Target, a tape measure chaperone: MTREQYLTLCESLGQAPDPALLPAELEDFPEIVRVGITIYNNLLDQYVPGDLPAYIGKDKSSLPVLFEIYAITELVEKEFILNIINIFDTKAVQASKKRIEQLGKKSKTKPTTKPHSRPGGK

Starting nanobody, numbered sequentially along the chain: QVQLVESGGGLVQPGGSLRLSCAASGFDEVVLYQGWYRQAPGKQRELVARFIVFVRSEYADSVKGRFTISGDNAKNTVYLQMNSLKPEDTAVYYCNALLTDVDDRDPEYNYWGQGTQVTVSS

This is the structural model for those sequences.
Amino acid sequence: MTREQYLTLCESLGQAPDPALLPAELEDFPEIVRVGITIYNNLLDQYVPGDLPAYIGKDKSSLPVLFEIYAITELVEKEFILNIINIFDTKAVQASKKRIEQLGKKSKTKPTTKPHSRPGGK
Amino acid sequence: QVQLVESGGGLVQPGGSLRLSCAASGFDEVVLYQGWYRQAPGKQRELVARFIVFVRSEYADSVKGRFTISGDNAKNTVYLQMNSLKPEDTAVYYCNALLTDVDDRDPEYNYWGQGTQVTVSS
Repeated sequence: MTREQYLTLCESLGQAPDPALLPAELEDFPEIVRVGITIYNNLLDQYVPGDLPAYIGKDKSSLPVLFEIYAITELVEKEFILNIINIFDTKAVQASKKRIEQLGKKSKTKPTTKPHSRPGGK
Repeated sequence: QVQLVESGGGLVQPGGSLRLSCAASGFDEVVLYQGWYRQAPGKQRELVARFIVFVRSEYADSVKGRFTISGDNAKNTVYLQMNSLKPEDTAVYYCNALLTDVDDRDPEYNYWGQGTQVTVSS
């Protein structure tokens, strides 16, 4: 549920919005976190080819250009964004591994279509 | 089901200390923020301290130098060490976690604990 949908629901029910239930939006984050997620989403996905392609994370070779585009000049900011990227990559690689293991191990199958795992990609 | 399990509240004298803990579980999304808010009677809920992607900490001005947030990213757990407690720190302290999907298709989700009472009185 988006913030706009939540606020519309509250209005239609005659209820004041509860700040604790307000859906968060990307603009609520410190700018460096928003930029970090955007940079992550602009990195190229990498897969091991095959019948069940395994996600292996983002290609980081374009990071210097992306840091320049978003005016990320301080080493501490670069380190912070790299930590964001690594956290997202770790989760996405783990999710890909679990899907592939489940498909190969049990009669109970996940969807047989190629897993669409686009970690941080838009 | 996402769960936030919190502990460590209680009654303490001015100048005393308490340590709160909050473990987040039941999800495979990325934790963008995890930390603590508080609400005193008749006041709005306010940020006390939070981790941003388990890398960077933020503190309310009123607690800087007295409170320390720490955490274990592998366990999605944060701790709040509260030192030099004052009567104005009396409030219900809520654990909060903000999660985001690695594939970026779903909006961010706020989750809240049930709260733990901290009372500082002589």

All structures and binding effects described here are computed, and none has been measured.

## Variant 1

How does the starting nanobody respond to V30T + E108I, in CDR1 and CDR3?

Prediction: The variant ranks lower, so the starting design remains the template, the best design so far. Binder V30 rests against target F88 and K91, while binder E108 has no stable partner. The variant cannot be placed reliably on the target, leaving its contacts unknown.

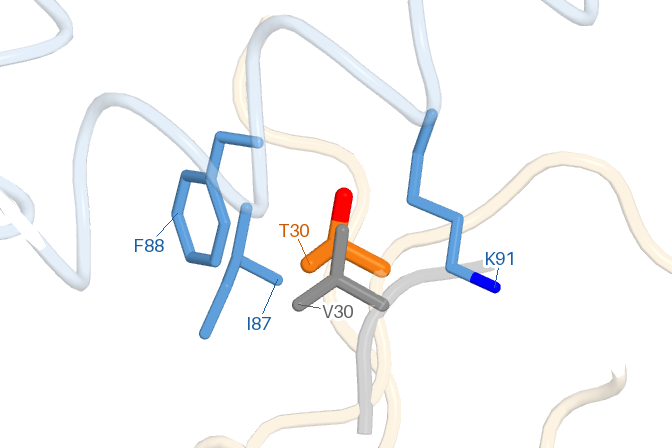
V30T near target I87, F88 and K91, with the old side chain gray, the new one orange and target residues blue. Dashes in these pictures mark polar contacts in a single prediction; the text follows the consensus of the predictions, so the two can differ.

## Variant 2

What does V30T do alone?

Prediction: The calculation disfavors it, again without a reliable pose. Threonine resembles valine in shape but replaces a methyl with a hydroxyl. In this template, that polarity may weaken a needed nonpolar contact with target F88.

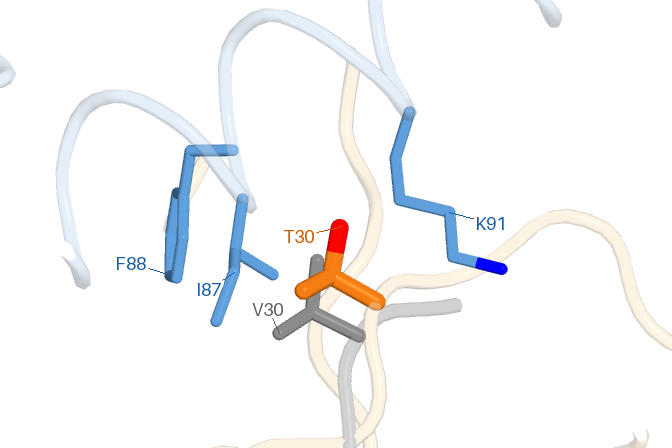
V30T beside target I87, F88 and K91.

## Variant 3

What follows from R56M + R105T + E108I, which removes charges from CDR2 and CDR3?

Prediction: The combination is expected to enhance affinity and becomes the template. Binder M56 keeps the arginine's contact with target F80. Two previously unengaged binder positions join the interface: T105 meets target I37 and F88, and I108 meets target A24, E25, L26 and F29. Uncharged side chains plausibly suit these largely nonpolar patches, though no single substitution can take the credit.

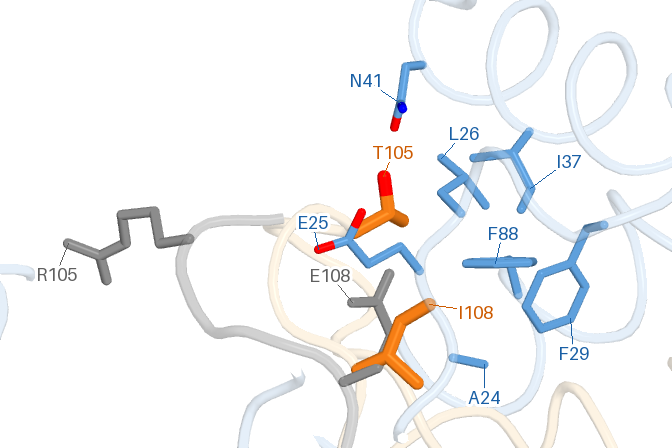
R105T + E108I near target A24, E25, L26, F29, I37 and F88, with the old binder overlaid on the new pose.

## Variant 4

How does E29Q + V53Q + M56H, in CDR1 and CDR2, compare with the template?

Prediction: It ranks far lower and has no dependable pose. In the template, binder V53 and M56 lie against target F80, while binder E29 only grazes target K91. More polar side chains beside the aromatic ring are a possible cause.

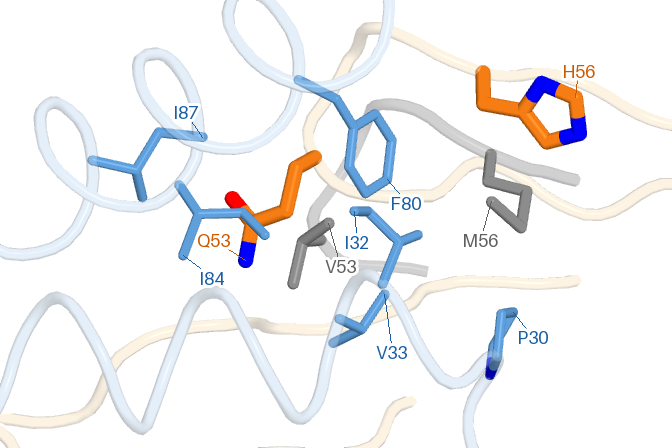
V53Q + M56H near target P30, V33, F80 and I84.

## Variant 5

What happens when L98V shortens a CDR3 side chain?

Prediction: This substitution is favored by the calculation and carried forward. Binder L98 only brushes target A24 and F29, whereas V98 sits against that phenylalanine. Binder Y109 gains contact with target T2, and binder N110 gains a hydrogen bond to the target A24 backbone, although binder Y37 and I108 lose target A20 and F29, respectively. The smaller residue may let the loop settle differently.

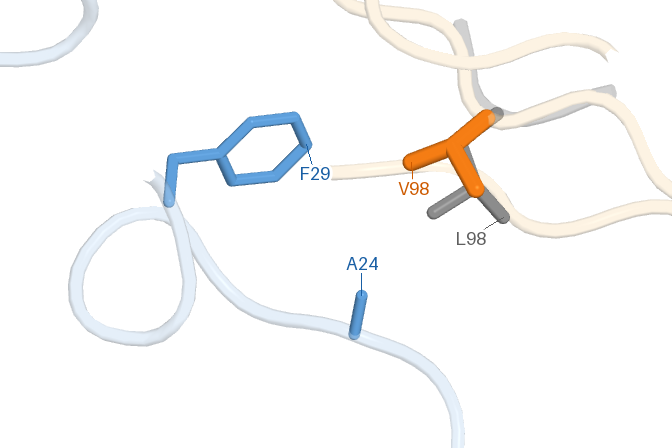
L98V beside target A24 and F29.

## Variant 6

What is the effect of L32F + I52P, in CDR1 and CDR2?

Prediction: The pair is expected to reduce affinity sharply. Binder L32 and I52 touch target F29 and P30, respectively, but their replacements yield no trustworthy pose. Phenylalanine might crowd the site, or proline might distort the CDR2 backbone.

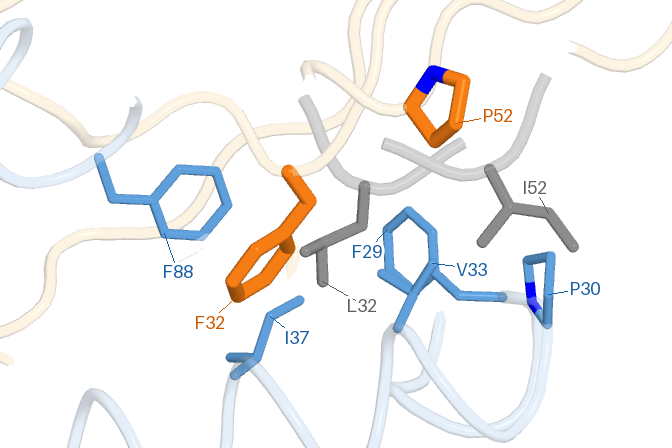
L32F + I52P near target F29, P30, V33, I37 and F88.

## Variant 7

Where does T100Y + D101T, in CDR3, rank?

Prediction: It ranks lower than the template. Binder Y100 retains the threonine's contact with target F88, reaches target I37 and hydrogen-bonds to target N41, while binder position 101 loses its faint touch on F88. Elsewhere, binder T105 loses target I37, and binder D106 approaches the like-charged target E4. These costs may outweigh the tyrosine's gains.

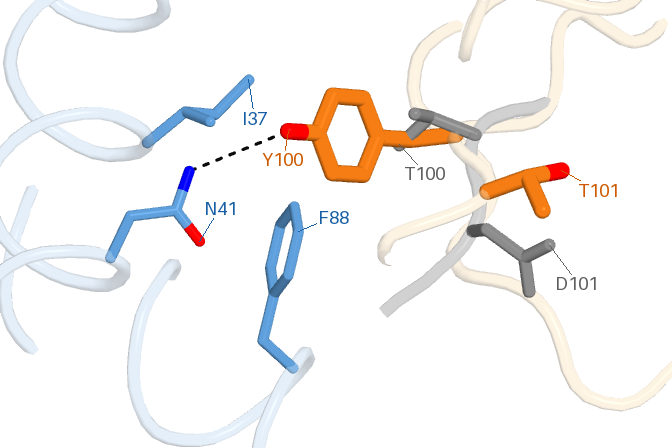
T100Y + D101T beside target I37, N41 and F88.

## Variant 8

What does M56K + T105V + N110G, in CDR2 and CDR3, change?

Prediction: Expected affinity is about the same, and the template stays. Binder K56 still touches target F80. Binder V105 keeps target I37 but lacks the hydroxyl that bonded to target N41. Binder G110 retains a backbone hydrogen bond with target M1 while giving up target P23 and A24. The contacts do not explain why these losses carry no net cost.

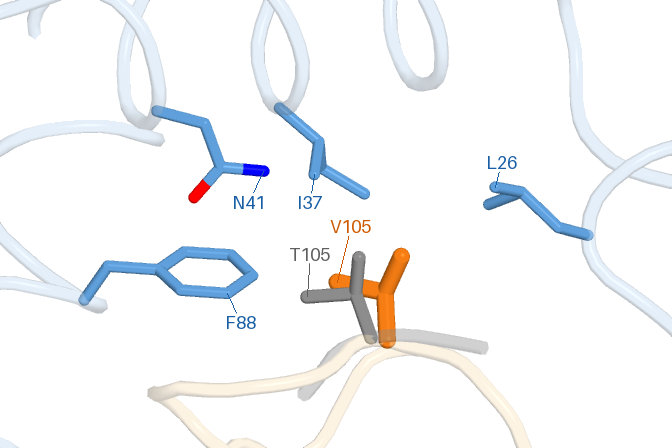
T105V near target L26, I37, N41 and F88.

## Variant 9

How does the calculation treat V55N + N110L, in CDR2 and CDR3?

Prediction: The pair is strongly disfavored, and its placement is uncertain. In the template, binder V55 contacts target F80, and binder N110 hydrogen-bonds to the target A24 backbone. Leucine cannot make that side-chain bond, but variant 8 tolerates its loss, so the shape of either new residue may matter more.

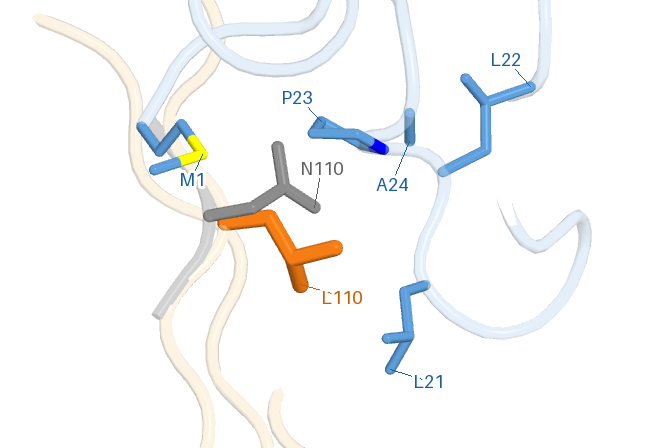
N110L near target M1, L21, L22, P23 and A24.

## Variant 10

What comes of placing tryptophans in CDR1 and CDR3 with Y33W + D101W + N110W?

Prediction: The variant comes out behind. Binder W33 keeps target F29 and adds A24, while binder W101, like the aspartate, only skims target F88. Binder W110 preserves contact with target M1, P23 and A24 but loses the hydrogen bond to A24. The extra bulk seems to bring little in return.

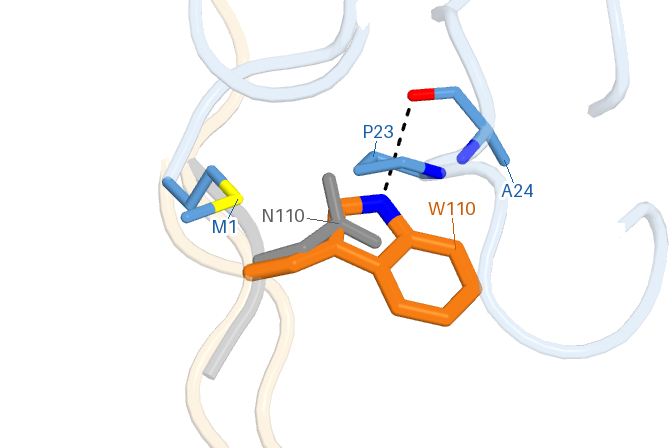
N110W beside target M1, P23 and A24.

## Variant 11

How does enlarging a CDR1 side chain with V30W affect the design?

Prediction: Affinity is expected to fall. Binder W30 keeps the valine's contacts with target F88 and K91 and reaches target Y40. However, binder T100 and V102 both lose F88, and V102 also loses target A92. The large ring may displace CDR3, offsetting gains elsewhere.

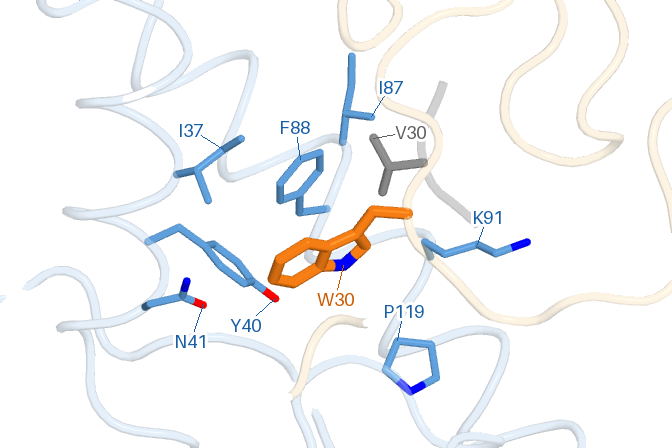
V30W near target Y40, I87, F88 and K91.

## Variant 12

What results from the smaller side chains of Y33A + V55S, in CDR1 and CDR2?

Prediction: This pair comes out ahead and becomes the template. Binder A33 still touches target F29, and binder S55 still touches target F80. Nearby, binder I52 and M56 gain target F29 and P30, respectively, and the binder V53 backbone hydrogen-bonds to target N83. Less bulk may allow CDR2 to sit closer.

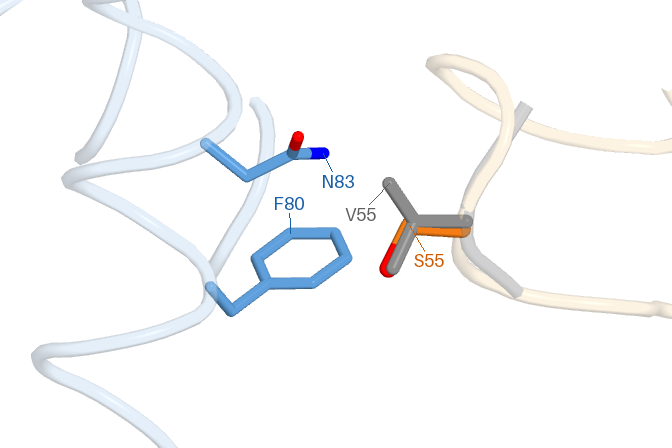
V55S beside target F80 and N83.

## Variant 13

How does E29F + V30T, in CDR1, fare?

Prediction: It ranks higher, and both substitutions enter the template. Binder F29 only grazes target K91, as the glutamate does, and binder T30 keeps the valine's contacts with target I87, F88 and K91. Binder F54 and N73 gain target I87, and binder S55 hydrogen-bonds to target N83, while binder T100 and V102 lose target F88. Since V30T alone is disfavored in variant 2, either E29F or the changed template may account for the difference.

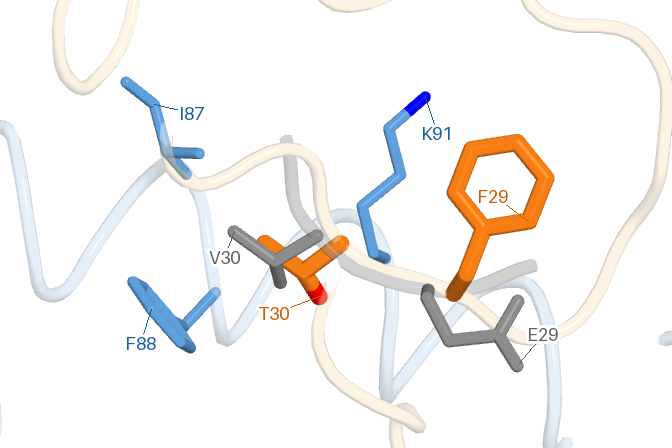
E29F + V30T near target I87, F88 and K91.

## Variant 14

What does Y109F + N110H do at the end of CDR3?

Prediction: The calculation strongly disfavors it. Binder F109 loses the tyrosine's contact with target T2 and only brushes target A24. Binder H110 still touches A24, but the contact with target P23 and the hydrogen bonds to target M1 and A24 disappear. Binder R50 gains target D28 and F29 as binder F54 loses target I87, suggesting a wider shift.

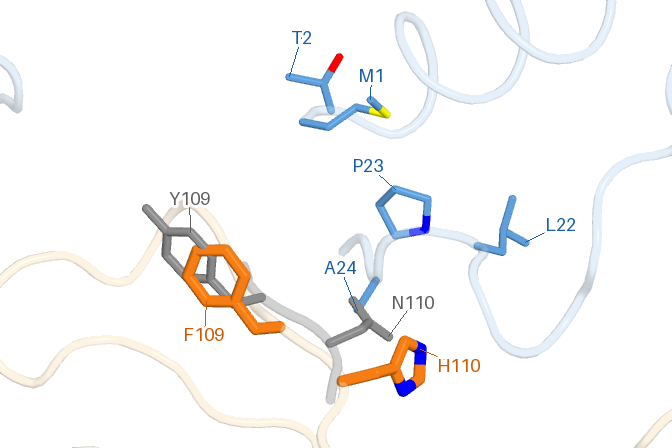
Y109F + N110H near target M1, T2, P23 and A24.

## Variant 15

What is expected of the binder substitutions F29P + E58G, in CDR1 and CDR2?

Prediction: They come out far behind, with no reliable pose. Binder F29 and E58 make only glancing contact with target K91 and P30, respectively, so contacts explain little. Proline restricts the backbone and glycine loosens it, which could alter either loop.

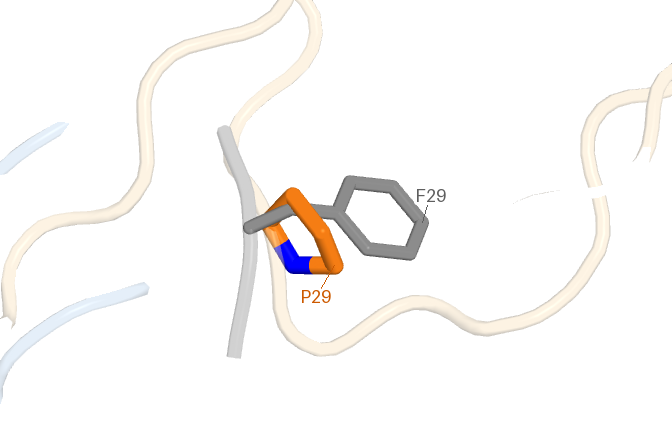
Binder F29P, with no target residue close enough to be drawn.

## Variant 16

How do the conservative CDR3 substitutions V98I + Y109F compare with the template?

Prediction: Together they rank lower. Binder I98 keeps target F29 and adds A24, while binder F109 loses target T2 and finds no steady partner. The missing tyrosine hydroxyl or the extra bulk at binder position 98 could be responsible.

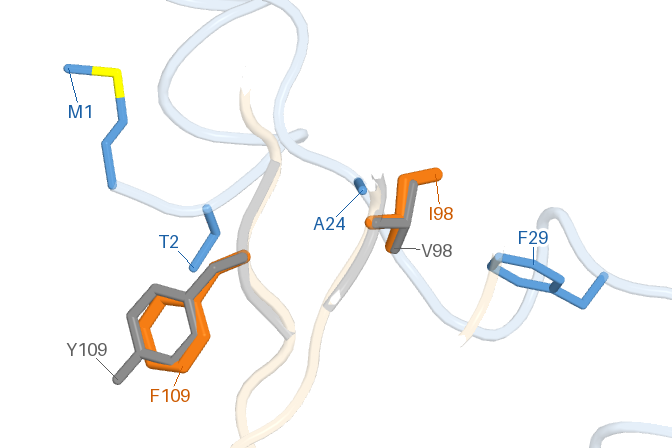
V98I + Y109F near target M1, T2, A24 and F29.

## What the predictions favor

The best design is variant 13, which ranks far above the start and carries E29F + V30T + Y33A + V55S + R56M + L98V + R105T + E108I.

Final sequence: QVQLVESGGGLVQPGGSLRLSCAASGFDFTVLAQGWYRQAPGKQRELVARFIVFSMSEYADSVKGRFTISGDNAKNTVYLQMNSLKPEDTAVYYCNAVLTDVDDTDPIYNYWGQGTQVTVSS

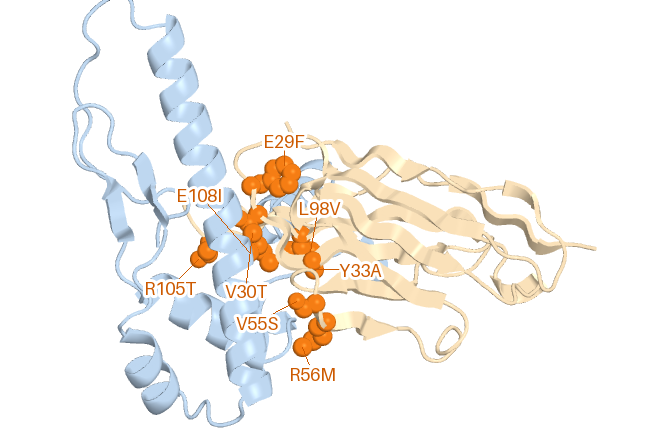
The final complex, with the target pale blue, the binder pale orange and side chains that differ from the start as orange spheres.

The predictions favor modestly sized, uncharged side chains around the target's phenylalanines. Target F29 is covered by aliphatic binder residues L32, A33, I52 and V98, with L98V the only gain isolated to one substitution. Target F80 is met by binder V53, S55 and M56, where the small serine also bonds to target N83. Target F88 is met by binder T30 and T105, although threonine at position 30 is favored only alongside other changes.

Polar groups fit where they have partners. Binder T105 bonds to target N41, and binder D28 and D103 form salt bridges with target R99. Binder I108, Y109 and N110 engage the target's N terminus and the stretch around its A24, where the predictions favor isoleucine at 108, tyrosine at 109 and a preserved backbone bond from 110 to target M1.

The calculation argues against tryptophan at binder position 30. From combined substitutions only, it also argues against larger aromatics at binder positions 32, 33, 100 and 110, glutamine at 53, and proline at 29 or 52. A side chain that reaches more of the target can still rank lower when neighboring residues lose their contacts.